Q: The target is the MTTase N-terminal domain of tRNA-2-methylthio-N(6)-dimethylallyladenosine synthase from Prochlorococcus marinus: GSYWITTFGCQMNKADSERMSGILEYMGYYPAEEELKADLVLYNTCTIRDSAEQKVYSYLGRQAIRKRSLPNLKIVVAGCLAQQEGESLLRRVPEIDLLMGPQHCNRLESLLNQVDS

The starting binder is a 126-residue nanobody: QVQLVETGGGLVQPGGSLRLSCTASGFTFDIFSMRWVRQAPGKGLEWLSGISSDGGTTTYADSVKGRFTISRDNAKNTLYLQMNSLQPDDTAVYFCAAELEPGIYIRKDPDELNYWGQGTQVTVSS

The predicted pose of the binder on its target:
Amino acid sequence: GSYWITTFGCQMNKADSERMSGILEYMGYYPAEEELKADLVLYNTCTIRDSAEQKVYSYLGRQAIRKRSLPNLKIVVAGCLAQQEGESLLRRVPEIDLLMGPQHCNRLESLLNQVDS
Amino acid sequence: QVQLVETGGGLVQPGGSLRLSCTASGFTFDIFSMRWVRQAPGKGLEWLSGISSDGGTTTYADSVKGRFTISRDNAKNTLYLQMNSLQPDDTAVYFCAAELEPGIYIRKDPDELNYWGQGTQVTVSS
């Protein structure tokens, strides 16, 4: 299917997003034409700040609604927000399929395989 | 089907050694942290040792530190416990167990991502 990555914050997050794009394409995903047409959306987050956090939640809310009519849509949150919030973020937005801290970005293929099993 | 199968238990004399193996199938082994737990006759579960999904971090209960060594081979989907200087108090059923690495959360029932083996008996007796 198609994928869309939104990257929040610093140069380190941009490098991680490029790595994750490569992993997704190795798995057979291709870049979506636009976010709302993607079969997988990934939000690579940086440090929590009130305005940045609210923006991430706004994007997640929109995807949660879209997932109600597209149950195969995958929603992935990576990076510092995922690390910092952990399970509490999954409780707030239960439509998320995968949360992972920045240290696990190289494992995206194994993680998505576990999601799909 | 998810499976954890322990092998290598048996009867050993005090001061002896055993190596337990735990072979995993039906799940993505290399994203799970693993642990060894034992249950002595008439007692509750005792956590012994844990190992991170990549093998880089190991932890031990004080009761086994220095005598037991946890390791894993992700290419073989296998977890190990080397047990040295065994004492009669080490007599127990030994279980391996798996849970997702800290900092990873997947939309599934948490109980569905906590896997246990059926156990292997270790008996330390003269």

How does it sit on the target?

A: Every structure and binding effect here is a computational prediction, with nothing measured. Numbering runs sequentially along each chain, without an antibody scheme.

In CDR1, Thr28, Asp30, Ile31 and Phe32 meet the target helix bearing Ser110, Leu111 and Gln114. In CDR2, Ser53 and Asp54 reach target Arg107. CDR3 follows a target strand and its flanking loops, with binder Gly103, Tyr105 and Arg107 pairing backbone to backbone with target Gly101, Leu99 and Asp97. This is our initial working design.

Q: Is it true that p.Ile31Gln would leave predicted binding unaffected?

A: No, it is predicted to drop sharply. Binder Ile31 rests against target Ser110, Leu111 and Gln114, whereas the glutamine design has no reliable placement. A polar amide probably suits the greasy surface of Leu111 poorly. Ile31 stays.

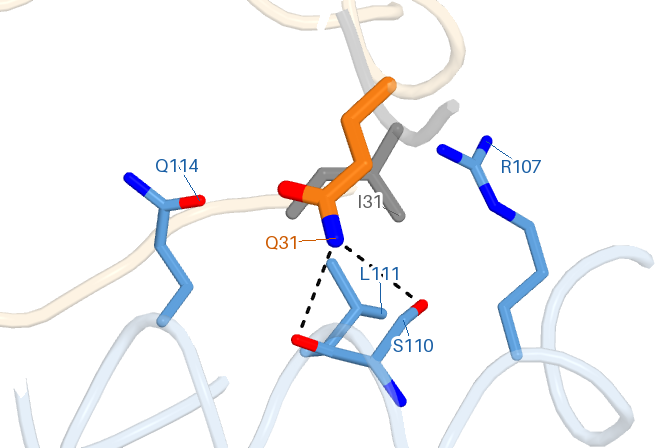
The p.Ile31Gln site, with the old side chain gray, the new one orange, and target Arg107, Ser110, Leu111 and Gln114 blue. In every panel, a dashed line is a polar contact in that particular model; a bond that most other predictions lack is treated as absent in the text.

Q: Does combining p.Asp30Glu, p.Gly55Ser and p.Lys108Arg represent an improvement?

A: No; predicted binding is neither better nor worse. Binder Glu30 keeps the hydrogen bond to target Ser110, and position 55 still makes no lasting contact. Binder Arg108 bonds to the backbone of target Val115 as well as Ser117, without evident benefit. None is kept.

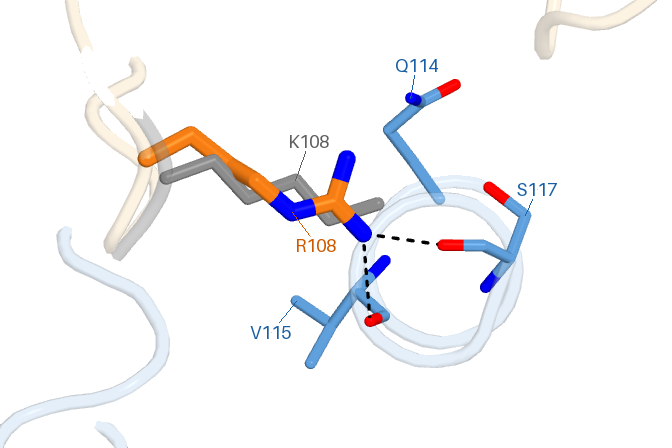
Binder p.Lys108Arg beside target Gln114, Val115 and Ser117.

Q: Say we engineer in p.Asp54Lys, p.Ile106Pro and p.Arg107Leu. Gain, loss, or no real change?

A: A large predicted loss, so all are dropped. Originally, binder Asp54 and Arg107 form salt bridges with target Arg107 and Asp97, while Ile106 touches target Gln114 and Val115. Now no dependable complex emerges. Charge repulsion or proline distorting the paired backbone could be responsible, but the effects cannot be separated.

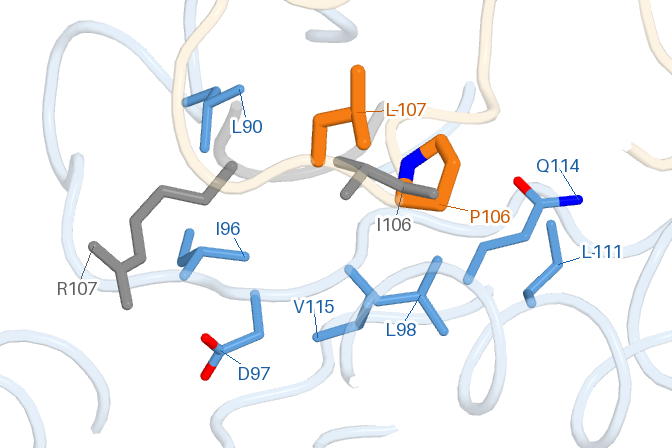
Binder p.Arg107Leu and p.Ile106Pro near target Asp97, Leu98, Gln114 and Val115.

Q: Would p.Ile106Leu leave binding unaffected?

A: Yes, essentially unaffected in the prediction. The side chain keeps target Gln114 and trades Val115 for Leu98, while binder Arg107 loses its packing against target Asp97. Either hydrophobic shape seems to fit, and Ile106 remains.

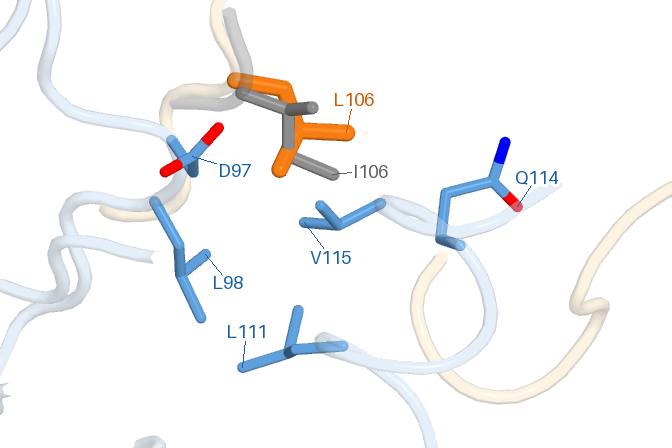
Binder p.Ile106Leu among target Leu98, Gln114 and Val115.

Q: Is the design with p.Ile31His, p.Tyr105His and p.Arg107Lys an improvement?

A: No, a predicted regression, and it is set aside. The substitutions alter Ile31 on the target helix, Tyr105 against target Gly86, Glu87 and Leu99, and the partner of target Asp97. Histidines may be too polar here, but the binder's position becomes too uncertain to say.

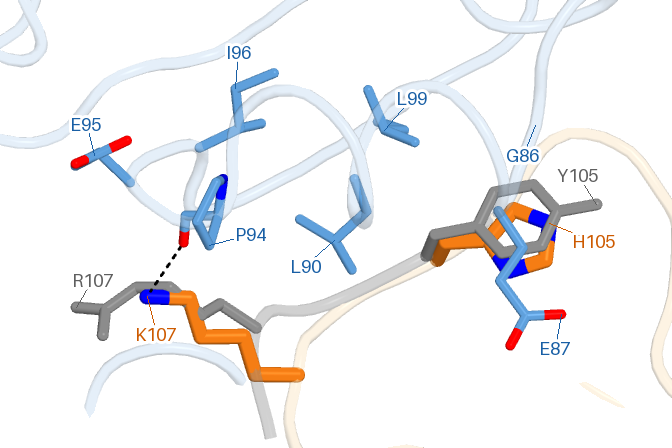
Binder p.Tyr105His and p.Arg107Lys near target Glu87, Glu95 and Leu99.

Q: Suppose we make p.Asp54Thr. Gain, loss, or no real change?

A: No real change is predicted. The salt bridge to target Arg107 gives way to a glancing contact, while binder Asp30 gains a backbone hydrogen bond to that arginine. The bridge appears dispensable, though the working design keeps Asp54.

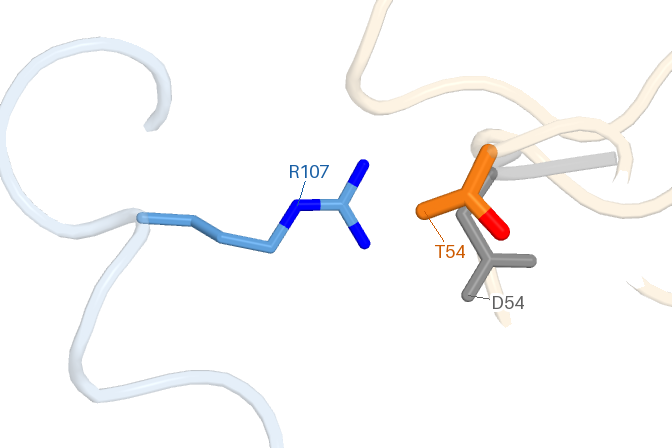
Binder p.Asp54Thr beside target Arg107.

Q: Is it true that p.Ser53Thr, p.Glu101Tyr and p.Ile104Leu together would leave binding unaffected?

A: No, modelled binding falls steeply, and none carries forward. Beforehand, binder Ser53 bonds to target Arg107, Glu101 touches target His104, and Ile104 lies against target His104 and Leu111. Afterwards, no convincing arrangement is found. Crowding is plausible, but no single substitution can be blamed.

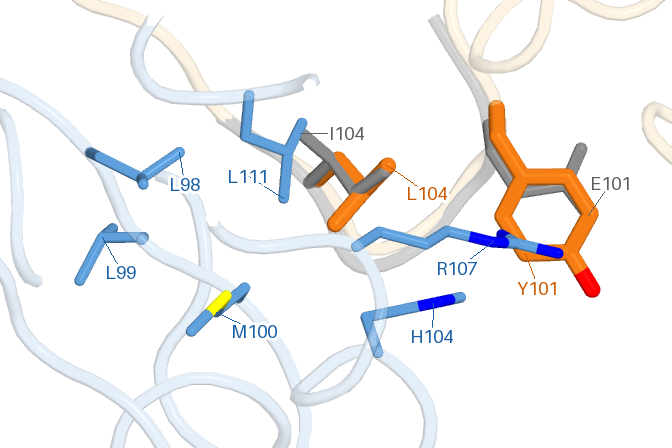
Binder p.Ile104Leu and p.Glu101Tyr near target His104, Arg107 and Leu111.

Q: Does p.Glu101Asp represent an improvement?

A: No; computed binding is about the same. The shorter acid exchanges packing against target His104 for a salt bridge with target Arg107, apparently an even trade. The working design is unchanged.

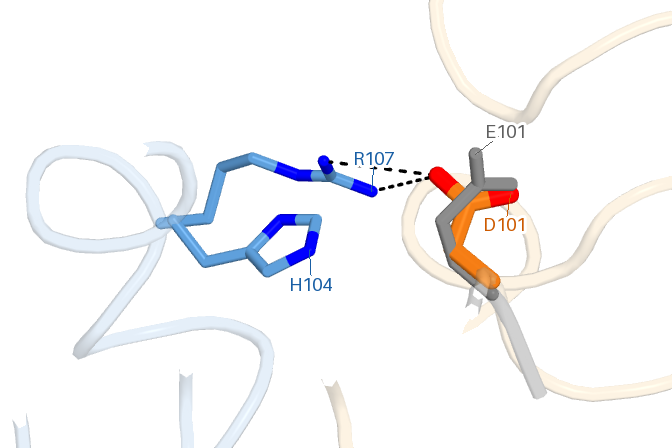
Binder p.Glu101Asp with target His104 and Arg107.

Q: Say we introduce p.Ile31Leu, p.Ser53Thr and p.Tyr105Lys. Gain, loss, or neither?

A: A large predicted loss, so none is adopted. The original residues touch the target's helix, Arg107 and the patch around Leu99, respectively; their replacements cannot be placed reliably. A charged lysine may be a poor substitute for the ring on Leu99, though the other substitutions could contribute.

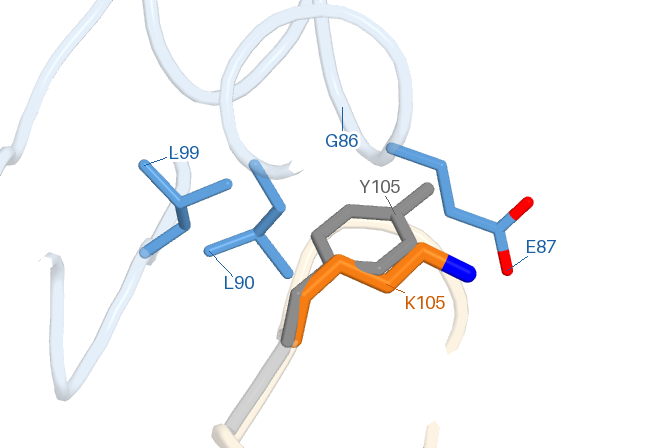
Binder p.Tyr105Lys near target Gly86, Glu87, Leu90 and Leu99.

Q: Would p.Pro102Leu, p.Gly103Ser and p.Tyr105Ser leave binding unaffected?

A: No, it is expected to drop, and the working design stands. The original residues make backbone hydrogen bonds to target His104, Gly101 and Leu99, while the new arrangement is uncertain. Losing proline's rigidity or tyrosine's broad surface might loosen this stretch.

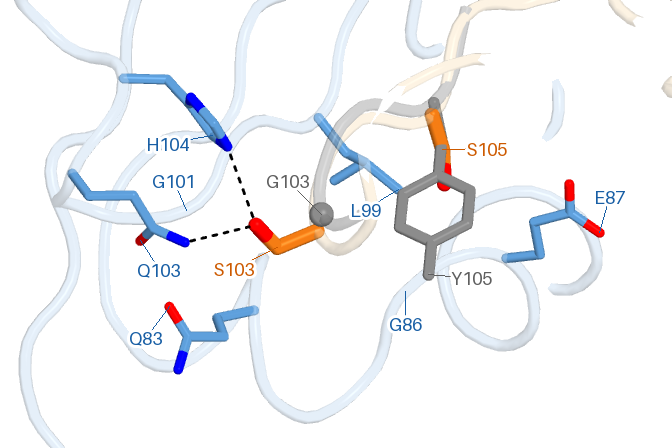
Binder p.Tyr105Ser and p.Gly103Ser near target Gln83, Leu99 and Gly101.

Q: Does combining p.Thr28Gln, p.Glu101Asp and p.Gly103Asp represent an improvement?

A: Yes, a predicted improvement, and all three enter the working design. Binder Gln28 gives up a hydrogen bond to target Gln114, keeps the backbone one, and reaches target Asn113. Binder Asp103 retains the pairing with target Gly101 and adds hydrogen bonds to target Gln83 and Gln103, whose amides suit a carboxylate. Binder Asp101 only grazes target His104.

Elsewhere, binder Ile31 gains contact with target Arg107, and Lys108 bonds to the backbone of target Gln114. Since p.Glu101Asp alone is neutral, position 28, position 103 or both probably supply the gain.

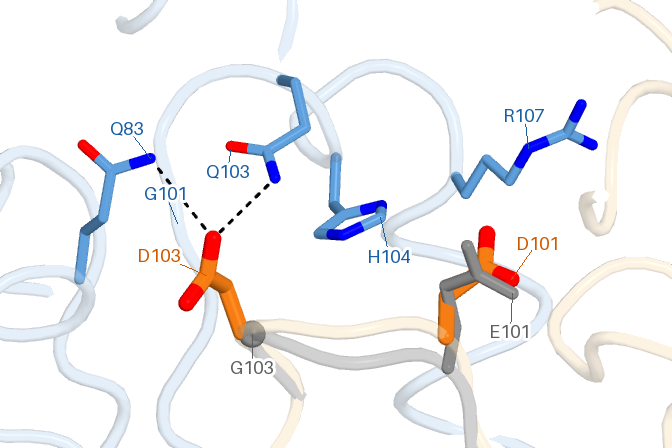
Binder p.Gly103Asp and p.Glu101Asp with target Gln83, Gln103, His104 and Arg107.

Q: Say we put p.Gln28His into that design. Gain, loss, or no real change?

A: A large computed loss, so Gln28 stays. Histidine still touches target Asn113 and Gln114 but loses Ser110 and the backbone hydrogen bond to Gln114. Its rigid ring may keep CDR1 from settling against the helix.

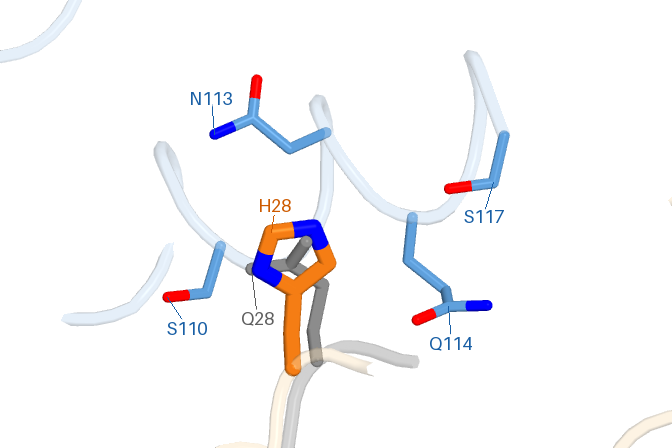
Binder p.Gln28His beside target Ser110, Asn113 and Gln114.

Q: Is it true that p.Phe27Trp, p.Ile31Leu and p.Tyr115Asp would leave binding unaffected?

A: No, predicted binding drops, and all are discarded. Binder Trp27 brushes target Gln114 as phenylalanine does, and Leu31 keeps isoleucine's partners. Binder position 115 loses a faint contact with Gln114, and Lys108 loses its bond to that residue's backbone. These small shifts do not clearly explain the drop.

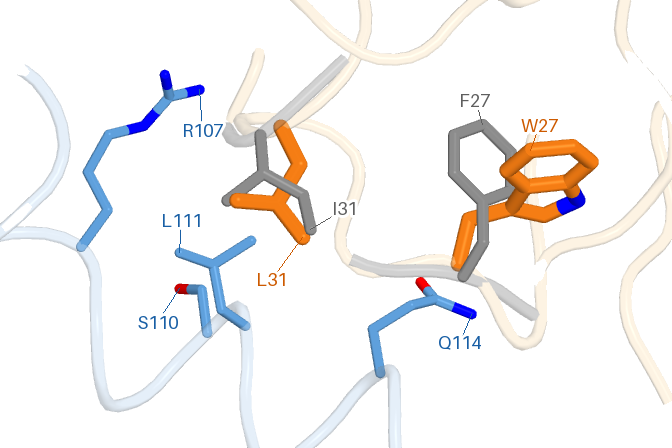
Binder p.Ile31Leu and p.Phe27Trp near target Ser110, Leu111 and Gln114.

Q: Is p.Ser53Gly an improvement?

A: Yes, modelled binding improves, and Gly53 joins the working design. By now binder Ser53 only skims target Arg107, as does glycine, and binder Lys108 loses its bond to target Gln114. The contacts do not explain the gain; glycine might let CDR2 relax.

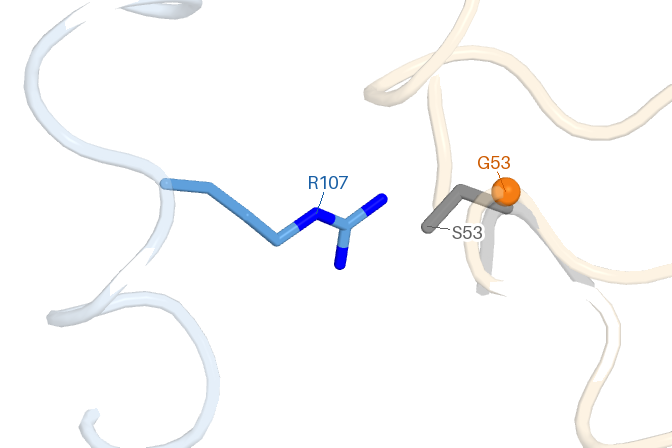
Binder p.Ser53Gly beside target Arg107.

Q: Suppose we introduce p.Phe27Asn. Gain, loss, or no real change?

A: A large predicted loss, so Phe27 stays. Its own slight contact with target Gln114 disappears, and so do binder Gln28's backbone hydrogen bond and Phe32's packing with that residue. The ring probably supports CDR1 from within, positioning its neighbours.

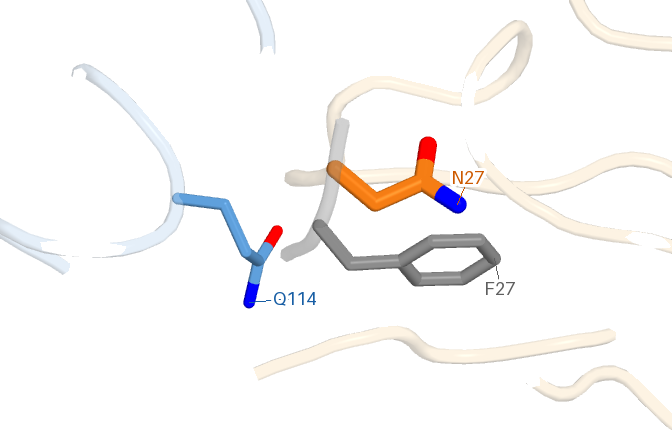
Binder p.Phe27Asn near target Gln114.

Q: Would p.Arg107Asn in the binder leave binding unaffected?

A: Yes, predicted binding is essentially unaffected. Asparagine loses the salt bridge to target Asp97 but keeps the backbone pairing, touches target Leu90 and bonds to the backbone of target Ile96. It also removes a positive charge near target Lys67. These effects may cancel, and the arginine is retained.

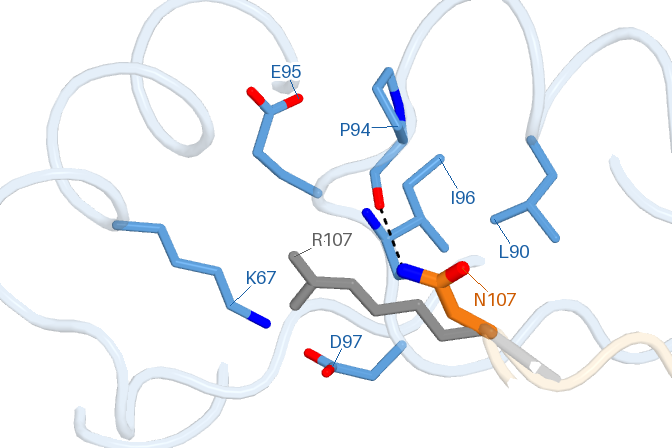
Binder p.Arg107Asn among target Lys67, Leu90, Ile96 and Asp97.

Q: Does the design with p.Phe27Leu, p.Ile31Phe and p.Tyr105Lys represent an improvement?

A: No, a severe predicted regression, and it is dropped. It alters the likely CDR1 support, the contact with target Leu111 and the ring on target Leu99 all at once. With no trustworthy placement, their shares of the loss remain unknown.

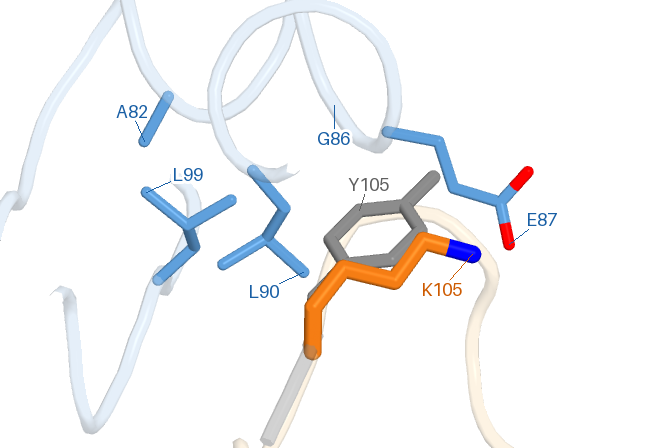
Binder p.Tyr105Lys with target Ala82, Gly86, Glu87 and Leu99.

Q: Say we engineer in p.Asp54Glu, p.Tyr105Leu and p.Arg107Asn. Gain, loss, or no real change?

A: No real change is computed, so none is kept. Binder Glu54 turns a marginal contact with target Arg107 into a salt bridge, and Asn107 behaves as it does alone. Binder Leu105 preserves tyrosine's contacts with target Gly86, Glu87 and Leu99, suggesting that a nonaromatic hydrophobic residue can serve, at least in this combination.

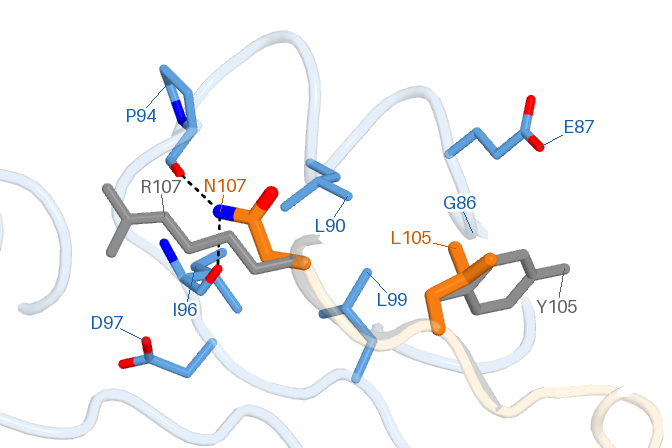
Binder p.Tyr105Leu and p.Arg107Asn near target Glu87, Leu90, Asp97 and Leu99.

Q: Which design is best overall?

A: The one carrying p.Thr28Gln, p.Ser53Gly, p.Glu101Asp and p.Gly103Asp. It is predicted to bind far better than the start, with a confidently modelled interface in which binder Asp101 forms a salt bridge to target Arg107. Its sequence is: QVQLVETGGGLVQPGGSLRLSCTASGFQFDIFSMRWVRQAPGKGLEWLSGISGDGGTTTYADSVKGRFTISRDNAKNTLYLQMNSLQPDDTAVYFCAAELDPDIYIRKDPDELNYWGQGTQVTVSS

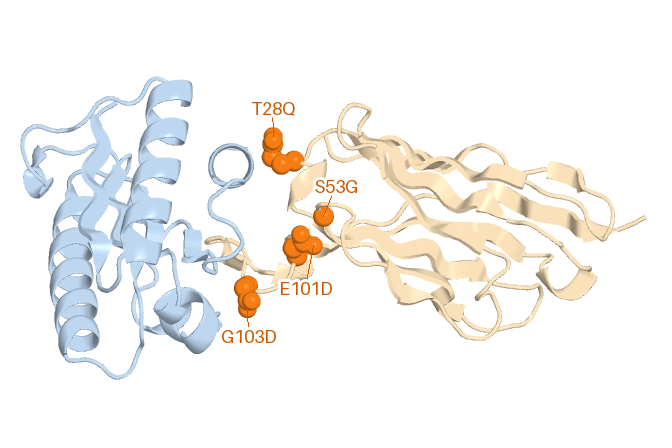
The whole final complex, with the target pale blue, the binder pale orange and side chains that differ from the start as orange spheres.

Q: What does this target want from a binder?

A: Against the target helix around Leu111 and Gln114, the predictions favor a flexible, polar Gln28 and a hydrophobic Ile31, apparently supported by Phe27. Every design replacing Ile31 fares worse, though only glutamine is tested alone.

Along the target strand, they favor backbone pairing through binder positions 103, 105 and 107, with hydrophobic bulk at 104 to 106: isoleucine at 104, tyrosine or leucine at 105, and isoleucine or leucine at 106. Binder Asp103 suits the nearby target glutamines, although its benefit is not isolated, and glycine is preferred to serine at 53. The salt bridges from binder positions 54 and 107 look optional.

The predictions argue against histidine at 28, asparagine at 27 and glutamine at 31. Less certainly, because they appear only in combinations, they also disfavor histidine, lysine or serine at 105 and proline at 106.